The target is glucokinase from a Rikenellaceae bacterium.

Target sequence: MSRGVAKGCENAIFIAVGTGIGAGILIDGRVLHGASDIVGATGWMALEYPYQNKWDSCGCFESEASGNGIAARARELSTIHTSILNQESSTRDVFEAYEQNDPVAVMVLEKAIRFWGMAAANFVSLFNPQMLIFGGGVFGPATKYIDKIYQEASNWAQPIAIKECRFAATALPDTAGLYGAGAIAAIGYANSLKQN

Starting minibinder sequence: MITLKEFLNINFNDDQREIFSEAFELAARILKRALKDSDESEESEERALERAEALLFGVMVAFAEENGLDPDSEEVQEVVKEAFEEVLEEVR

Predicted complex (target, then binder):
Amino acid sequence: MSRGVAKGCENAIFIAVGTGIGAGILIDGRVLHGASDIVGATGWMALEYPYQNKWDSCGCFESEASGNGIAARARELSTIHTSILNQESSTRDVFEAYEQNDPVAVMVLEKAIRFWGMAAANFVSLFNPQMLIFGGGVFGPATKYIDKIYQEASNWAQPIAIKECRFAATALPDTAGLYGAGAIAAIGYANSLKQN
Amino acid sequence: MITLKEFLNINFNDDQREIFSEAFELAARILKRALKDSDESEESEERALERAEALLFGVMVAFAEENGLDPDSEEVQEVVKEAFEEVLEEVR
Repeated sequence: MSRGVAKGCENAIFIAVGTGIGAGILIDGRVLHGASDIVGATGWMALEYPYQNKWDSCGCFESEASGNGIAARARELSTIHTSILNQESSTRDVFEAYEQNDPVAVMVLEKAIRFWGMAAANFVSLFNPQMLIFGGGVFGPATKYIDKIYQEASNWAQPIAIKECRFAATALPDTAGLYGAGAIAAIGYANSLKQN
Repeated sequence: MITLKEFLNINFNDDQREIFSEAFELAARILKRALKDSDESEESEERALERAEALLFGVMVAFAEENGLDPDSEEVQEVVKEAFEEVLEEVR
């Protein structure tokens, strides 16, 4: 029978960058789940030394390179550098300010691009995927930086694996995270009523 | 627009549908665990949501791409959203 022979090698990693960072990992046609179904908690990826206490709650990668992390870092830096950004600035405002060469936006987004590239290199070297896909709300505006991310990853990654890996970015529904958060809250409430 | 079930039957082969089913079940377990009782040893609801989305969307997009479909097309985007809504129903 040709079914097993016709199955392609399925090695792809999806990195969701939204308010936080998570990943789905498919290797050798198998969805990775790990001992406790925690595979993909990649916001805790260690990308910078020394350790900083601001990373305690959600990890190094997420704290610096998620949507929430980008906004938080920009707000911090806006208190000590001249910037159009301020304490009310959103992640979208940071991306817009970056296009204006705002000094705070440049510092924050250049670091985020480095972290996305370094994280990608770690995935590539550890898993040898055929495809690495960036998505989530941040990868609407950040999609234009895919080449920079690939360039950064190429500095770090195993050279055979990086040459064989296709980087892509995809626009996903902006409301996917919002739907999920609202629906989860509603489900948790309904389940608590059933247990009574 | 076609339903998720129609999309999978038309565009995914048997192996891809089996892998989708595995991803679906794992996404549901991730979310169910986060809803149970959050403490320091459990993943927060927000992070569980991000991982469940990444897993399910990743499988859908990867197979759409492999099969020559545009993952950014309206059709793929609609069924990707429908797939996650189905996971939320399973968790309920």

All structures and binding effects described here are computed, and only experiments could confirm them.

## Mutant 1

Predicted affinity is much lower for p.Glu22Ala/p.Arg47Val. In the starting binder, Glu22 of helix 2 forms a salt bridge with target Arg30, and Arg47 of helix 3 forms one with target Glu62. Neither small, nonpolar replacement can pair with a charge. The mutant has no reliable modelled placement, so the individual effects cannot be separated.

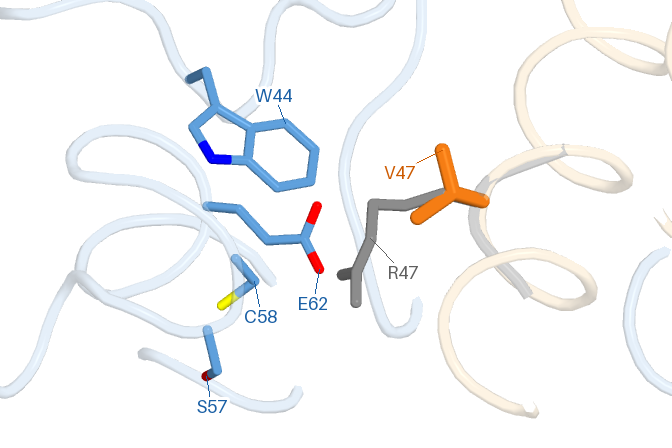
Binder p.Arg47Val near target Cys58 and Glu62, with the old side chain gray, the new one orange and target residues blue, as in all close-ups. These views use one predicted model apiece and draw its polar contacts as dashes; some don't hold up in repeat predictions, and the text doesn't count them.

## Mutant 2

The calculation strongly disfavors p.Gln16Glu/p.Arg51Gln, finding no convincing complex. Binder Gln16 has no lasting target contact, whereas Arg51, in helix 3, hydrogen-bonds to the backbone of target Asp37 and Val39 and lies against Ile38, Gly40 and Ala41. Shorter, neutral glutamine probably cannot reproduce this network, making it the likelier cause.

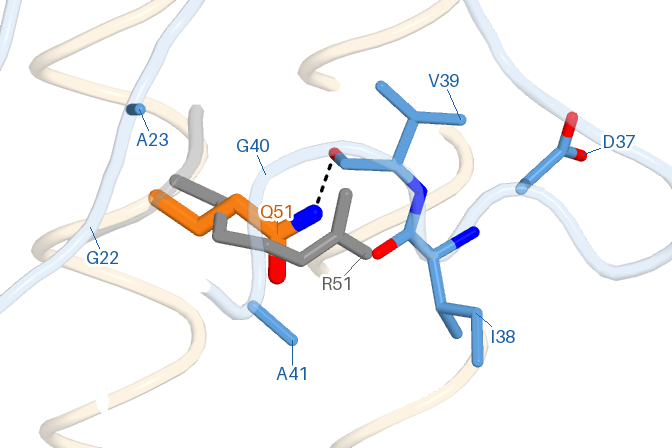
Binder p.Arg51Gln beside target Asp37 through Ala41.

## Mutant 3

With p.Glu45Lys/p.Arg51Lys, predicted affinity is again much lower, and the binding mode is unresolved. Lysine keeps the charge at binder position 51 but lacks arginine's flat guanidinium group, which can donate hydrogen bonds in several directions. Charge alone may be insufficient, although the charge reversal at binder Glu45, next to target Ile184, could also contribute.

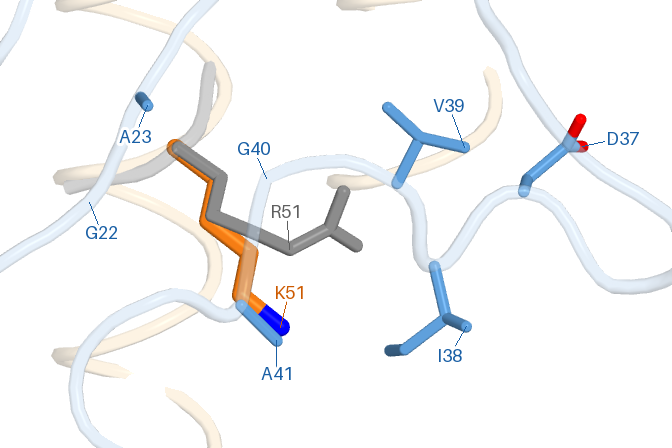
Binder p.Arg51Lys with target Asp37, Ile38 and Val39.

## Mutant 4

The combination p.Leu26Phe/p.Arg51Lys/p.Glu66Asp is heavily disfavored by the calculation. Binder Leu26 rests against target His33 and Asp37, where a ring may be too bulky, while Glu66 only grazes target Gly8. No dependable complex is available to inspect, but the recurring loss of binder Arg51 is a plausible explanation.

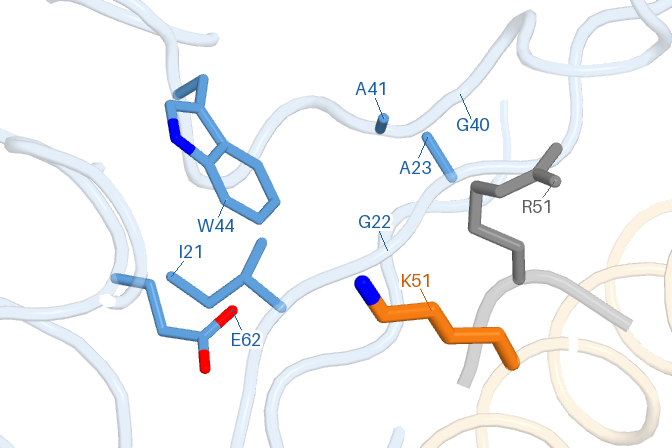
Binder p.Arg51Lys near target Gly40, Ala41 and Trp44.

## Mutant 5

For p.Asp72Tyr/p.Arg92Val, predicted affinity is far lower, with no well-defined docking. Binder Asp72 sits in a loop skimming target Thr170 and Ala171, and the terminal Arg92 touches target Ile187. Tyrosine could crowd the loop or alter its shape, but these modest contacts do not establish why the penalty is so large.

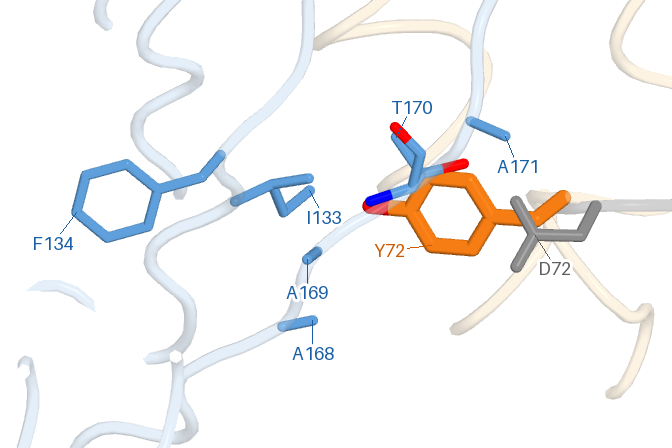
Binder p.Asp72Tyr alongside target Thr170 and Ala171.

## Mutant 6

The calculation disfavors p.Arg29Phe/p.Glu46Met/p.Glu66Lys. Binder Phe29 still touches target Asp37 but cannot keep arginine's salt bridge, and binder Arg33 loses its bridge to the same aspartate. Met46 trades a hydrogen bond to target Thr19 for contact with Gly180, and Arg51 releases the backbone of target Val39. A new salt bridge from binder Lys66 to target Glu10 apparently cannot compensate.

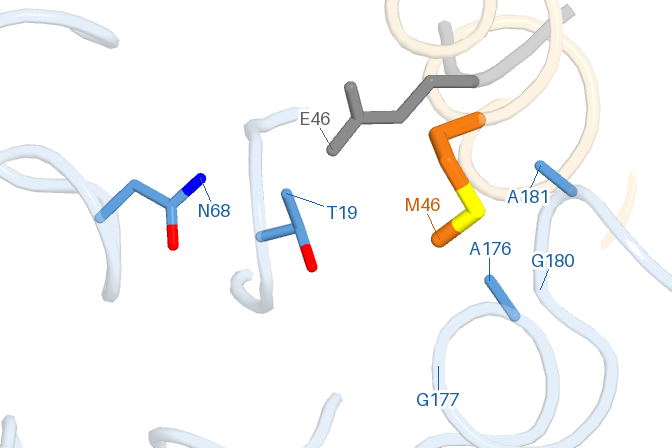
Binder p.Glu46Met near target Thr19 and Gly180.

## Mutant 7

Predicted affinity is much lower for p.Leu49Glu/p.Leu88Phe, which yields no trustworthy complex. Binder Leu49 lies against target Gly180, Ala181 and Ile184, while Leu88, in helix 4, meets Tyr179 and Ala183. Burying a carboxylate on this nonpolar helical surface would be costly, and phenylalanine may not fit. Either replacement could be responsible.

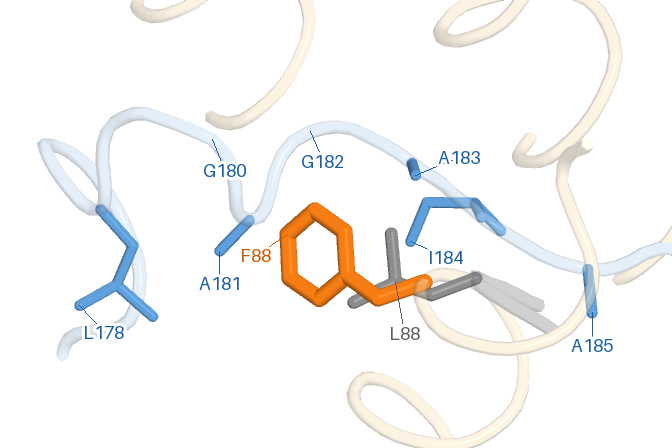
Binder p.Leu88Phe beside target Ala183 and Ile184.

## Mutant 8

Predicted affinity is essentially unchanged by p.Glu45Ala/p.Glu46Leu/p.Glu53Asp. Binder Ala45 gives up contact with target Ile184, and Leu46 loses the hydrogen bond to Thr19. Asp53 shifts its backbone-directed hydrogen bond from target Gly177 to Ala176 and approaches the like-charged Asp174. These glutamates seem individually dispensable, unless gains and losses cancel. The starting design remains the running best.

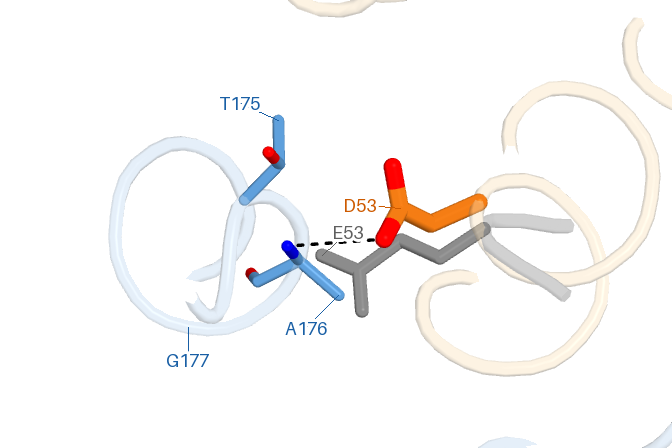
Binder p.Glu53Asp with target Thr175, Ala176 and Gly177.

## Mutant 9

The calculation weighs heavily against p.Glu22Leu/p.Leu26Ile/p.Glu53Gly and cannot place the binder with confidence. Leucine removes the salt bridge to target Arg30, isoleucine changes the shape presented to target His33 and Asp37, and glycine removes the hydrogen bond to target Gly177. Loss of binder Glu22 is shared with mutant 1, which is suggestive without isolating it.

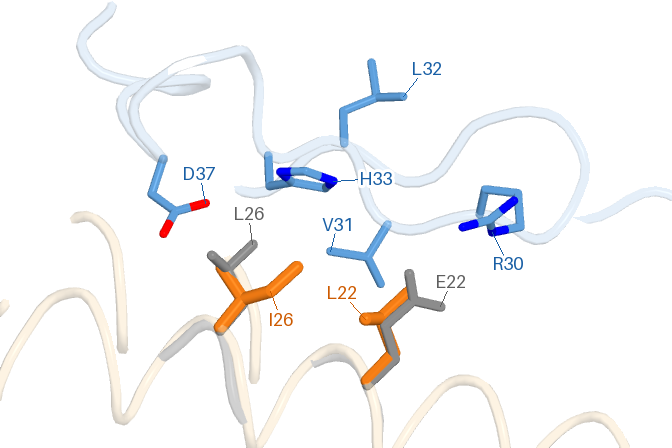
Binder p.Glu22Leu/p.Leu26Ile near target Arg30, His33 and Asp37.

## Mutant 10

With p.Arg29Leu/p.Ala62Ser, predicted affinity is far lower, and the complex is uncertain. As in mutant 6, binder position 29 can no longer form a salt bridge with target Asp37. Serine also introduces a hydroxyl where binder Ala62 brushes the nonpolar target residues Met131 and Ile133. Both changes plausibly mismatch their surroundings.

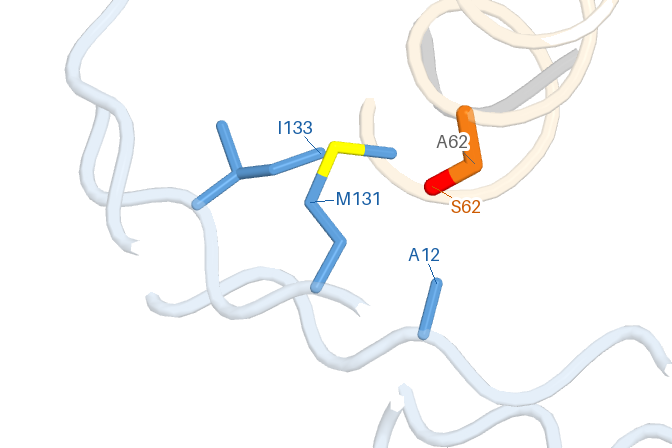
Binder p.Ala62Ser facing target Ala12, Met131 and Ile133.

## Mutant 11

Predicted affinity is higher for p.Glu50Thr/p.Leu88Val. Binder Glu50 lies against target Gly20, whereas its replacement meets Ile21, a suitable partner for threonine's methyl group. At binder position 88, valine keeps contact with target Ala183 and exchanges Tyr179 for Ile187. Smaller side chains may let the helices settle more closely, though neither is tested alone. This mutant becomes the running best.

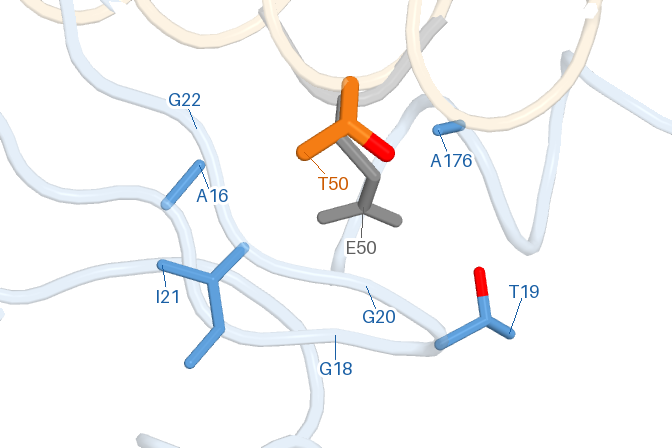
Binder p.Glu50Thr near target Gly20 and Ile21.

## Mutant 12

The calculation is about neutral toward p.Arg47Gln/p.Glu65Asn. Binder Gln47 loses arginine's hydrogen bond to the backbone of target Ser57 and only grazes Cys58 and Glu62. Asn65 trades a salt bridge with target Arg166 for contact with Met131. New hydrogen bonds from binder Glu22 and Arg29 to target His33 may offset these losses. Neither original charge appears essential, and the running best stands.

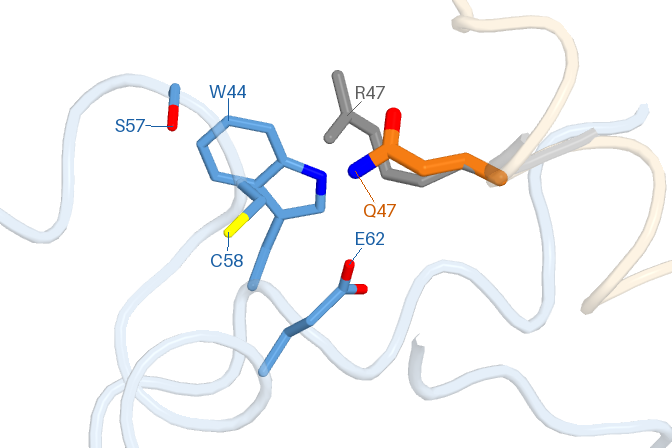
Binder p.Arg47Gln with target Ser57, Cys58 and Glu62.

## Mutant 13

The combination p.Leu55Ile/p.Glu66Asn/p.Arg92Val is favored by the calculation. Binder Ile55 keeps contact with target Gly24 but leaves Val31. Asn66 lies against target Val5 and Cys9, without glutamate's hydrogen bond to the Cys9 backbone. Val92 meets target Ile187 more fully than arginine does, a nonpolar match that may help. Its acceptance here points toward Tyr72 as the problem in mutant 5. All three replacements join the running best.

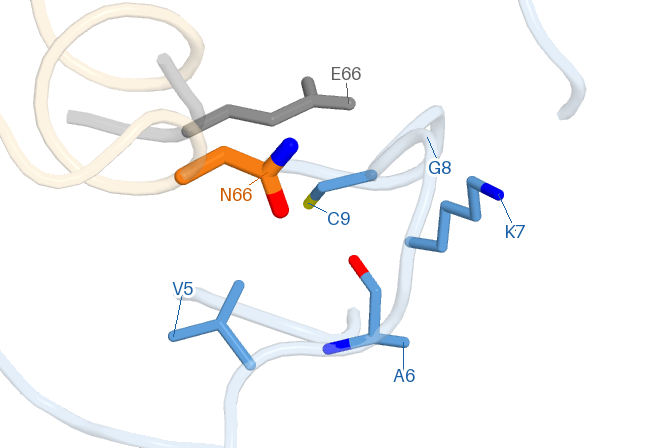
Binder p.Glu66Asn beside target Val5, Gly8 and Cys9.

## Mutant 14

Predicted affinity is much lower for p.Arg51Gln/p.Phe57Glu, and no credible arrangement emerges. The binder again loses the Arg51 hydrogen bonds to the backbone of target Asp37 and Val39. It also substitutes a charge for the Phe57 ring, which rests on target Phe14, Leu172 and Thr175. Both the polar anchor and the hydrophobic patch are probably compromised.

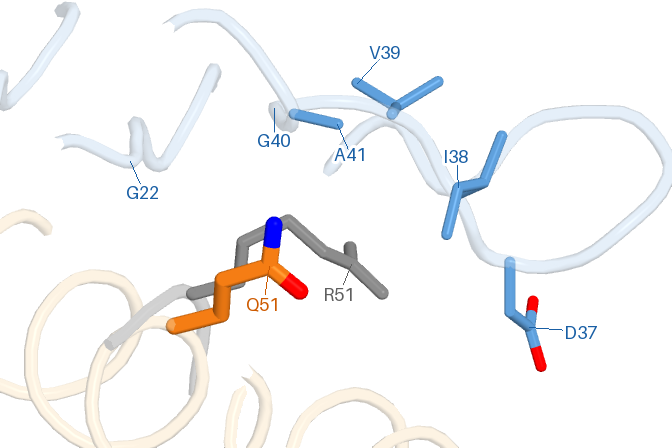
Binder p.Arg51Gln near target Asp37, Val39 and Gly40.

## Mutant 15

The calculation favors p.Glu53Gly/p.Glu65Ile. Glycine at binder position 53 sacrifices a hydrogen bond to target Ala176 but removes a negative charge near Asp174. The backbone of binder Leu49 now hydrogen-bonds to target Thr175. Ile65 exchanges the salt bridge with target Arg166 for nonpolar contact with Met131 and Ile133. Reduced repulsion and better packing may both contribute, and this mutant becomes the running best.

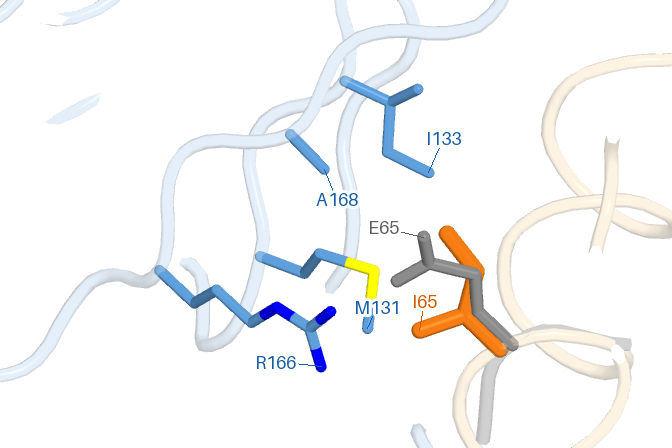
Binder p.Glu65Ile with target Met131, Ile133 and Arg166.

## Mutant 16

Predicted affinity is lower for p.Ile19Leu/p.Ile55Val/p.Phe57Glu. Binder Leu19 preserves contact with target Leu26 and Gly29, but the smaller Val55 scarcely reaches target Gly24. Glu57 loses contact with target Pro173 and Thr175 and sets a charge against Phe14 and Leu172, probably a poor match. A defined complex persists with Glu57, suggesting that losing Arg51 contributes to the severe result in mutant 14. These replacements are not retained.

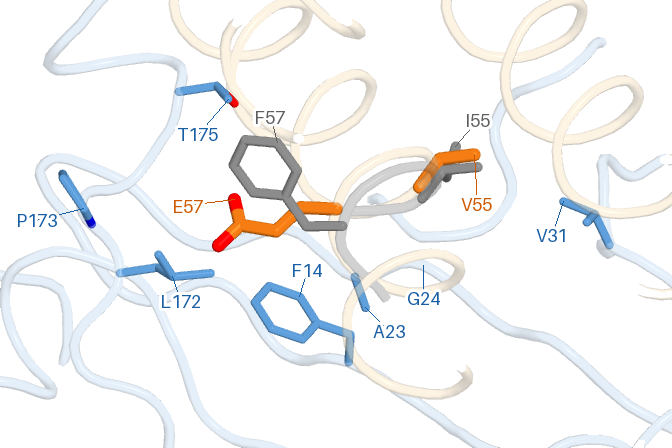
Binder p.Phe57Glu/p.Ile55Val near target Phe14, Gly24 and Leu172.

## What the target wants

The best design overall is mutant 15, carrying p.Glu50Thr/p.Glu53Gly/p.Leu55Ile/p.Glu65Ile/p.Glu66Asn/p.Leu88Val/p.Arg92Val. Its modelled interface is confident, and its predicted affinity is much higher than that of the starting design.

Final sequence: MITLKEFLNINFNDDQREIFSEAFELAARILKRALKDSDESEESEERALTRAGAILFGVMVAFAINNGLDPDSEEVQEVVKEAFEEVVEEVV

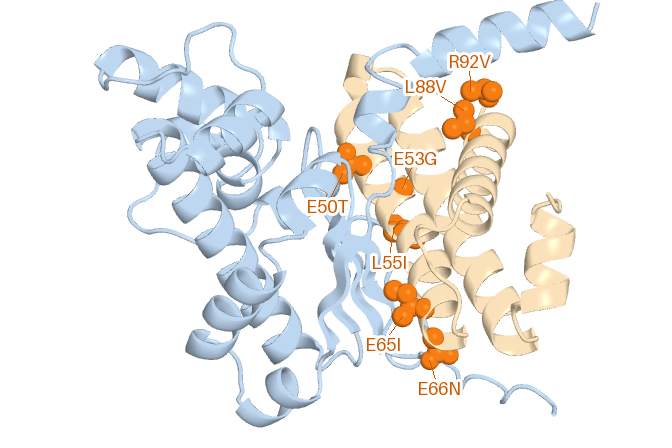
The final complex, with the target pale blue, the binder pale orange and side chains that differ from the start as orange spheres.

The predictions favor polar anchors beside nonpolar packing, though every inference rests on combined replacements. The clearest anchor is binder Arg51, directed at the backbone of target Asp37 and Val39. Binder Arg29 and Arg33 pair with Asp37, and Glu22 with target Arg30.

For packing, the calculation favors keeping binder Phe57 against target Phe14 and Leu172, and Leu49 against Ala176, Tyr179 and Ile184. Isoleucine suits position 65, facing target Met131 and Ile133, and position 55, over Gly24. Compact side chains are favored elsewhere: Thr50 by target Ile21, Gly53 by Thr175, Asn66 by Cys9, and Val88 and Val92 along the target's C-terminal helix.

The predictions argue against replacing binder Arg51, even with lysine, and against removing the charges at positions 22 and 29. They also discourage carboxylates at 49 and 57 and, more tentatively, bulky rings at 72 and 88.